Q: What is the target, and where is its site?

A: It is YigI, a medium/long-chain acyl-CoA thioesterase from Alphaproteobacteria, possibly just one domain. The site spans helical surface and neighboring strands, mixing charged and nonpolar side chains.

Q: The target sequence is: MLADFKPRNPDYDHVVRDSFARQPYMADIGAWIDRLEPGLCELALERRPGLTQQHGFFHGGLVSALTDSAAGYACYSLYPPDSTVLTTEFKVNFLNPAQGTRLRARAQVVKAGKTLFVCQADAYAEESGERRHCLTGLFTMMCLTGKSDQVNFGRDVVST

The starting 94-residue minibinder is: SDDEDEEEERVLQQLLARLRNANLSEAQLARLRAIIAQAESQAKRNGGGEPKPVYFMIFIDGEYIYVVLKRERHQRRLVEELREILKEAEDDDQ

Predicted starting complex, target first:
């Protein structure tokens, strides 16, 4: 039974979506936020050749990166204003080959501390209404209060 | 406000024009599909409620362009126009 988390920032939805959209890596792999609630984030992306390993499965590094980002934003949705998120560690197990046309990562916060958050996250490879559970893990995220998430963007970003 | 709507429309039109004039790579085409998927997923979850802004970033001509569309009509136009661009790119591949 998971706790019913309440956001420390009523503007969490905007803050998370803005942060996610500013991440060039997420844009490059074609990821999007499919679900966002306090303490929960689902990210998804579509398969293409640049994202696979030599047998056509989603690359294990890609699966890990998408899941790490989902965990980060699940935690970030619970952070106070004027903070940012950093992954301190994670441990994952690959369960099945990531065969599919869409990759989905789902992360849920398990423990919301003052500084350290623990998140459980899973990834699924999906095709034609079926899904394969390809990764599970625990992710530890650090809340960096007093550090704005919106500074230090590179010269390659043009904002509206 | 009317100023924000006009600026949002100008940004959208400028982006679409740039995309239509570019020779888009497979990665860029995949990014367009992802943007559509995000916008449609958000529309489905909104139900009949007030739409949330659509945020996305896209790489064109060596630059990352960050866009926020708050108005539902601009979000719908984005999806429609991106689908047209994708269809034209697929037809040209013949």
């Amino acid at each position: 039974m998971l706790a019913d988390f309440k956001p420390r920032n009523p503007d969490y939805d905007h803050v998370v979506r803005d942060s996610f959209a500013r991440q060039p890596y997420m844009a490059d792999i074609g990821a999007w936020i499919d679900r966002l609630e306090p303490g929960l984030c689902e990210l998804a992306l579509e398969r293409r050749p640049g994202l696979t390993q030599q047998h056509g499965f989603f690359h294990g590094g890609l699966v890990s990166a998408l899941t790490d980002s989902a965990a980060g934003y699940a935690c970030y949705s619970l952070y106070p204003p004027d903070s940012t998120v950093l992954t301190t560690e994670f441990k994952v197990n690959f369960l099945n080959p990531a065969q599919g046309t869409r990759l989905r990562a789902r992360a849920q916060v398990v423990k919301a501390g003052k500084t350290l958050f623990v998140c459980q996250a899973d990834a699924y490879a999906e095709e034609s209404g079926e899904r394969r559970h390809c990764l599970t893990g625990l992710f530890t995220m650090m809340c960096l209060t007093g550090k704005s998430d919106q500074v230090n963007f590179g010269r390659d970003v043009v904002s509206t | 406000s009317d100023d924000e709507d006009e600026e949002e429309e100008r940004v959208l039109q400028q982006l679409l024009a740039r995309l239509r004039n570019a020779n888009l790579s497979e990665a860029q085409l995949a990014r367009l599909r992802a943007i559509i998927a995000q916008a449609e997923s958000q529309a489905k979850r909104n139900g009949g409620g007030e739409p949330k802004p659509v945020y996305f970033m896209i790489f064109i001509d060596g630059e990352y362009i960050y866009v926020v569309l708050k108005r539902e009509r601009h979000q719908r136009r984005l999806v429609e126009e991106l689908r047209e661009i994708l269809k034209e790119a697929e037809d040209d591949d013949q």

How firm is the evidence?

A: All structures and binding effects here are computed, not measured. The starting design has no reliably predicted binding position.

Q: Is the target predicted to be held less tightly with lysine in place of the binder's Arg33 and Arg45, and arginine in place of Gln38?

A: Yes, less tightly. All three sit in the binder's second helix. Neither version docks convincingly, so contacts cannot explain the loss.

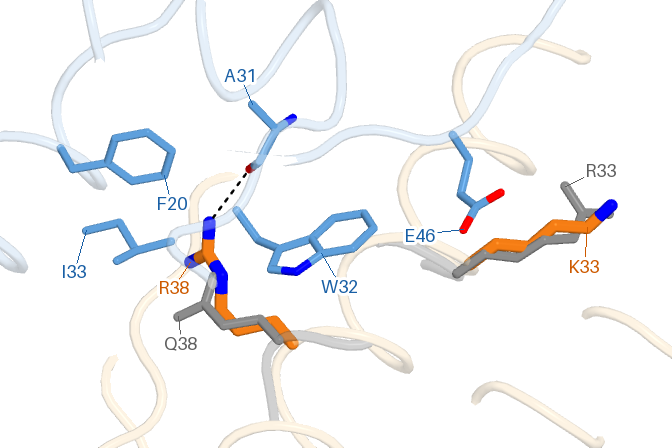
Arg38 and Lys33 near target Trp32, Ile33 and Glu46, with old side chains gray, new ones orange and target residues blue. These views use one predicted model apiece and draw its polar contacts as dashes; the text goes by what most predictions agree on, which may be fewer bonds.

Q: Hypothetically, would alanine in place of Gly62 and Tyr66, with tryptophan in place of Tyr64, make binding worse or better?

A: Worse, by prediction. This mutant alters a loop and the binder's second strand, and its placement remains too uncertain to blame any one substitution.

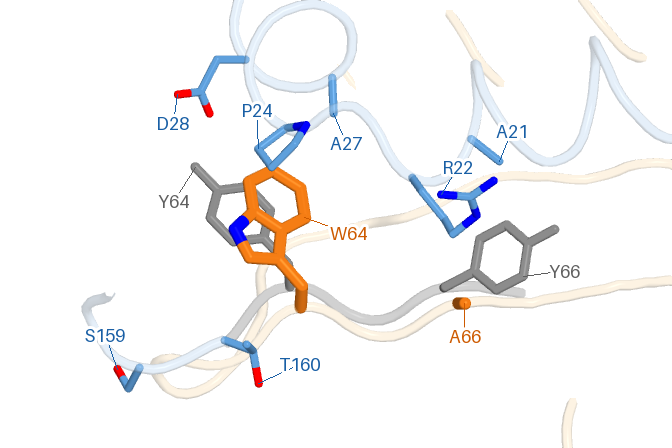
Trp64 and Ala66 near target Ala21, Arg22, Pro24 and Asp28.

Q: Is predicted binding enhanced by valine in place of Ser41 and glutamate in place of Lys52?

A: No, essentially unaltered. A greasier second helix and a reversed loop charge yield no dependable interface, so the starting sequence remains the working design.

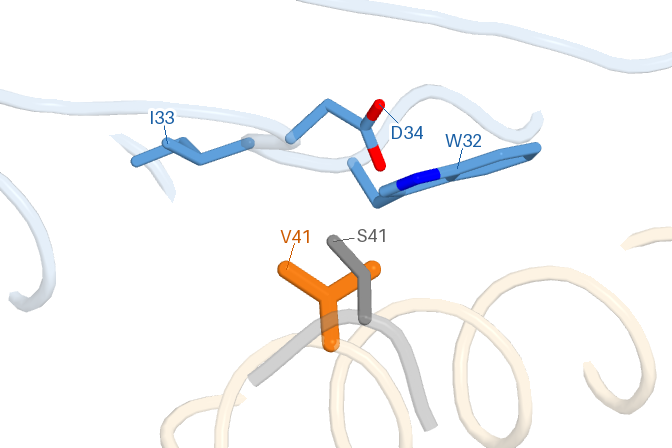
Val41 near target Trp32, Ile33 and Asp34.

Q: How would you describe the expected impact of glutamate in place of Tyr66?

A: Negative, most likely. An acid replaces an aromatic ring on the second strand, but without a trustworthy complex the cause is unclear.

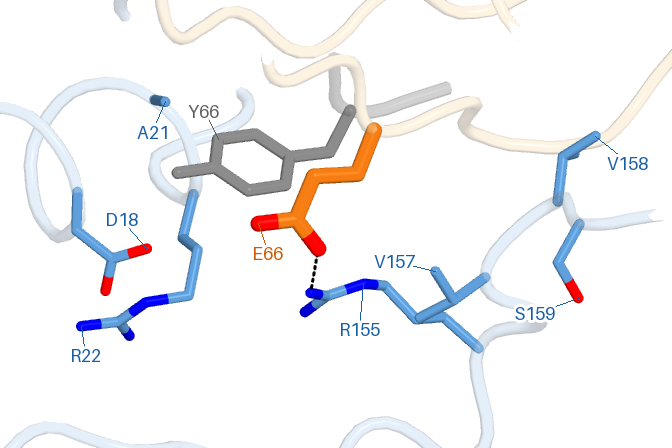
Glu66 near target Asp18, Ala21 and Arg22.

Q: Will modelled binding be looser with histidine in place of Ala37?

A: No, far tighter, and this becomes the working design. The binder now docks convincingly, with His37, on its second helix, resting against target Trp32 and Glu46 and hydrogen-bonding to the latter. A flat, polar ring plausibly suits both the aromatic and the acidic neighbor, where alanine offers only a methyl group.

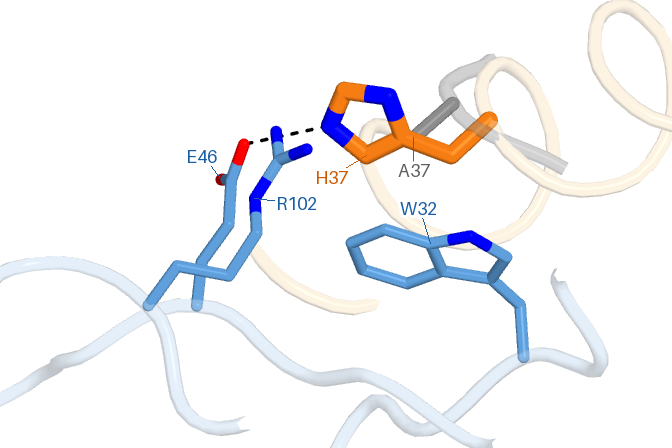
His37 near target Trp32, Glu46 and Arg102.

Q: Would histidine in place of Arg45, phenylalanine in place of Tyr55 and tryptophan in place of Phe56 be expected to hurt or help?

A: Hurt. His45 only grazes target Asp34, whereas arginine forms a salt bridge with Glu37 while lying close to the positive Arg17 and Arg35. On the binder's first strand, Phe55 retains the packing against target His14, Arg17 and Asp18 but lacks tyrosine's hydrogen bond to His14. Either ring at position 56 just brushes target Ala21. The lost polar contacts may matter, but their effects cannot be separated.

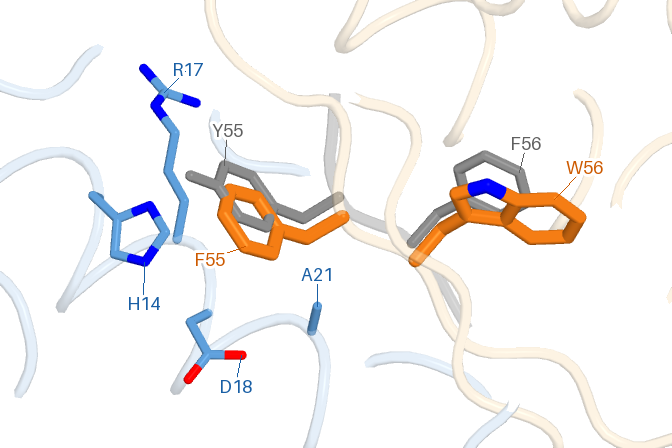
Phe55 and Trp56 near target His14, Arg17, Asp18 and Ala21.

Q: Does asparagine in place of His37 enhance computed binding?

A: No, it diminishes it. Asparagine still touches target Trp32 and hydrogen-bonds to Glu46, but no longer packs against that glutamate, and contacts shift elsewhere. The hydrogen bond alone seems insufficient, and the ring's broader surface probably contributes.

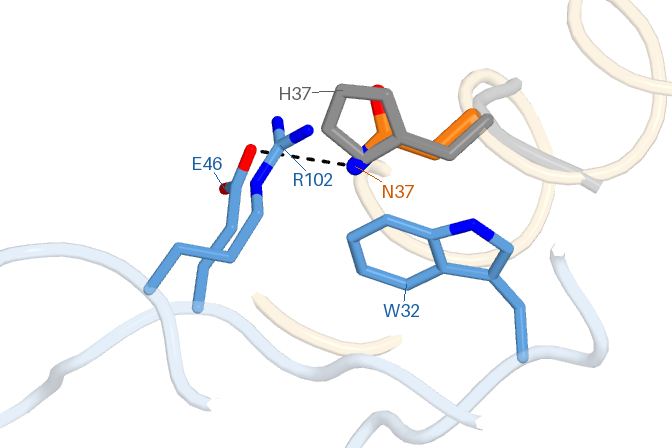
Asn37 near target Trp32, Glu46 and Arg102.

Q: What is the predicted impact of tyrosine in place of Glu63?

A: Most likely negative. On the second strand, glutamate only skims target Asp156 and Val158, while tyrosine lies against Val158. The added contact does not account for the decline.

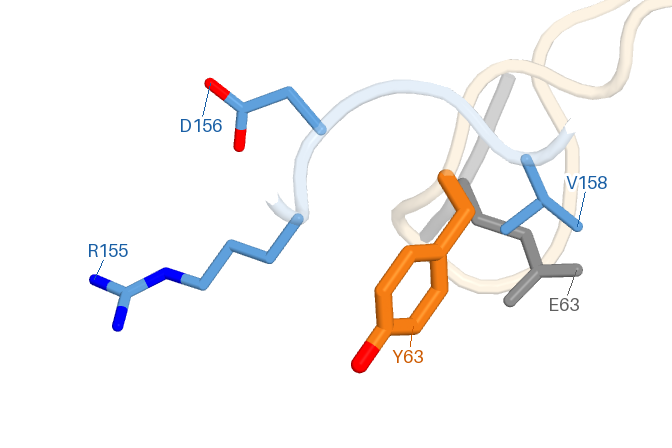
Tyr63 near target Arg155, Asp156 and Val158.

Q: Is the target expected to be bound less tightly with glutamine in place of Arg45?

A: No, more tightly, and the working design takes it on. The salt bridge to target Glu37 and the packing on Arg35 give way to a hydrogen bond with the backbone of Leu36. A neutral amide probably helps by supplying that bond without repelling target Arg17 and Arg35. Histidine, tried only alongside other substitutions, makes no such bond.

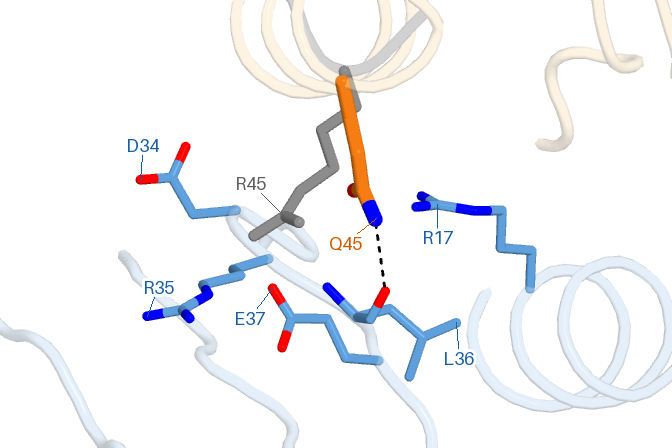
Gln45 near target Arg17, Arg35, Leu36 and Glu37.

Q: Hypothetically, is binding worse or better with asparagine in place of Arg31, glycine in place of Ala34 and methionine in place of Val67?

A: Better, in the model, and all three carry forward. On the second helix, Asn31 keeps arginine's contact with target Ala27 but loses its hydrogen bond to the Ala31 backbone. Gly34 hardly reaches target Gly30 and Trp32, which alanine rests against. Position 67, on the second strand, has no consistent target contact either way. Meanwhile, binder Gln38 gains packing on target Ile33, and binder Ser41 a hydrogen bond to Asp34. Smaller side chains may let the helix settle differently, though no single substitution can be credited.

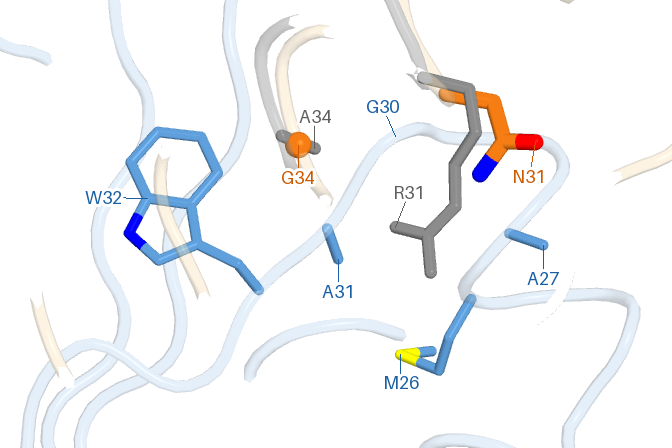
Asn31 and Gly34 near target Ala27, Gly30, Ala31 and Trp32.

Q: Is predicted binding enhanced by asparagine in place of Gln38 and alanine in place of Ser41?

A: Yes, enhanced, and both join the working design. The shorter Asn38 stops packing on target Ile33 but keeps the hydrogen bond to its backbone and the contact with Trp32. Ala41 rests on target Asp34, giving up serine's hydrogen bonds to that residue and Ile33. Binder Gln45 also loses a bond to target Arg17. These losses do not explain the gain, although compact residues might fit the helix better against this target strand.

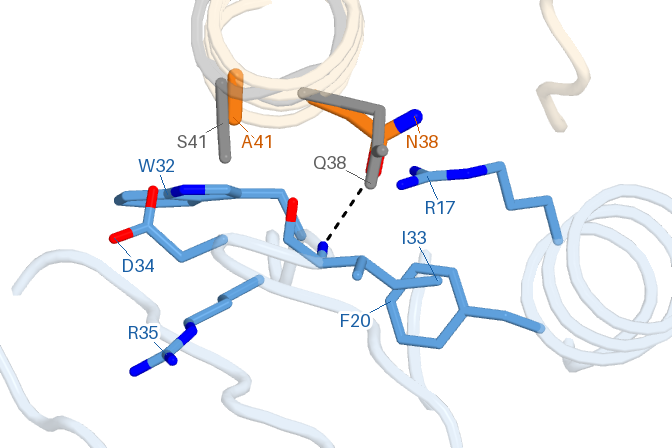
Asn38 and Ala41 near target Trp32, Ile33 and Asp34.

Q: How would you describe the modelled impact of phenylalanine in place of Asn38?

A: Negative, most likely. The ring spreads over target Arg17, Trp32 and Ile33, but cannot hydrogen-bond to the Ile33 backbone as asparagine and glutamine do. That bond appears to be worth more than the extra packing.

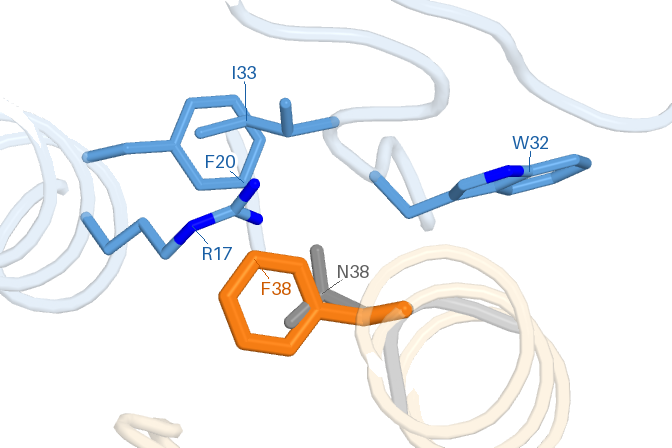
Phe38 near target Arg17, Trp32 and Ile33.

Q: Will the computed grip on the target loosen with phenylalanine in place of Tyr64?

A: Yes, it loosens. Tyrosine lies against target Pro24 and Asp28 and hydrogen-bonds to the aspartate, while phenylalanine keeps only the proline contact. Since they differ by just a hydroxyl, that group's bond to the acid probably matters.

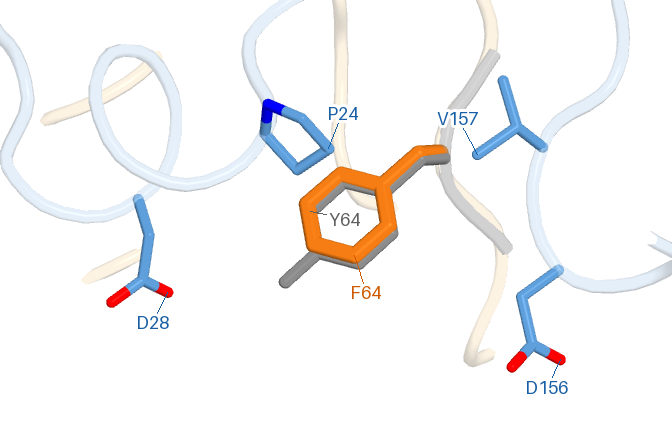
Phe64 near target Pro24 and Asp28.

Q: Would lysine in place of Tyr55 make predicted binding worse or better?

A: Worse. Lysine forms a salt bridge with target Asp18 and hydrogen bonds to His14, but gives up the ring's packing on His14 and Arg17. Binder Pro53 also loses contact with His14. The new polar links, probably competing with water, seem not to replace a broad aromatic face.

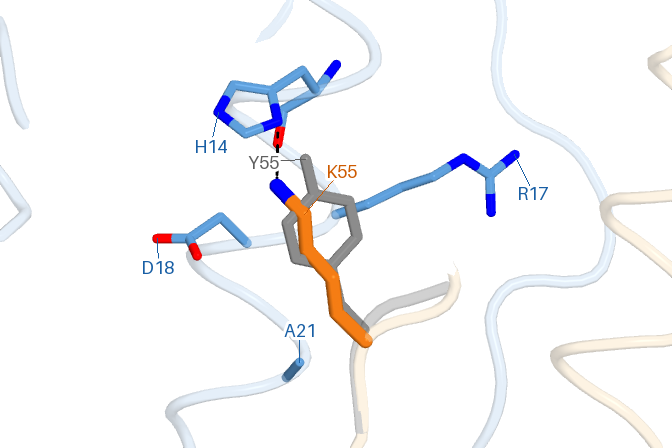
Lys55 near target His14, Arg17 and Asp18.

Q: Is modelled binding enhanced by phenylalanine in place of Asn31?

A: No, greatly diminished. The ring keeps the contact with target Ala27 and also presses on Asp28. A rigid nonpolar group may crowd that acid, which is binder Tyr64's partner, in a way that asparagine and flexible arginine do not. The contacts alone do not explain so large a drop.

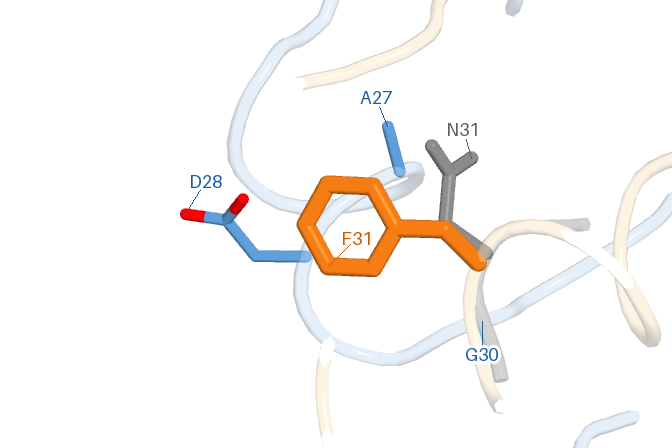
Phe31 near target Ala27, Asp28 and Gly30.

Q: Which design comes out best overall?

A: The one carrying Asn31, Gly34, His37, Asn38, Ala41, Gln45 and Met67. It has a confidently modelled interface and is predicted to bind far better than the start.

Its sequence is: SDDEDEEEERVLQQLLARLRNANLSEAQLANLRGIIHNAEAQAKQNGGGEPKPVYFMIFIDGEYIYMVLKRERHQRRLVEELREILKEAEDDDQ

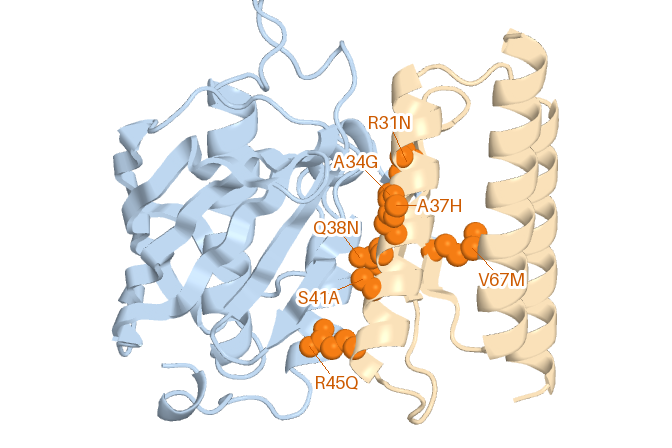
The whole final complex, with the target pale blue, the binder pale orange and side chains that differ from the start as orange spheres.

Q: What does this target want from a binder?

A: The predictions favor a helix laid along the target's strands, anchored by a polar ring, His37, against target Trp32 and Glu46. They favor neutral amides at binder positions 38 and 45, bonding to the backbone of target Ile33 and Leu36. Small residues at binder positions 31, 34 and 41 fit too, though each arrives with other substitutions.

On the binder's strands, the predictions favor Tyr55 over target His14, Arg17 and Asp18, and Tyr64 against Pro24 with its hydroxyl on Asp28. Binder Tyr66 bonds to target Asp18, and Met57 covers Arg22, Pro24 and Ala27. Salt bridges join binder Arg33 to target Glu46 and binder Lys52 to target Asp13, though their value is not isolated.

The predictions argue against phenylalanine at binder positions 31, 38 and 64, tyrosine at 63, trading the rings at 37 and 55 for asparagine and lysine respectively, and positive charge at 45, beside the target's arginines.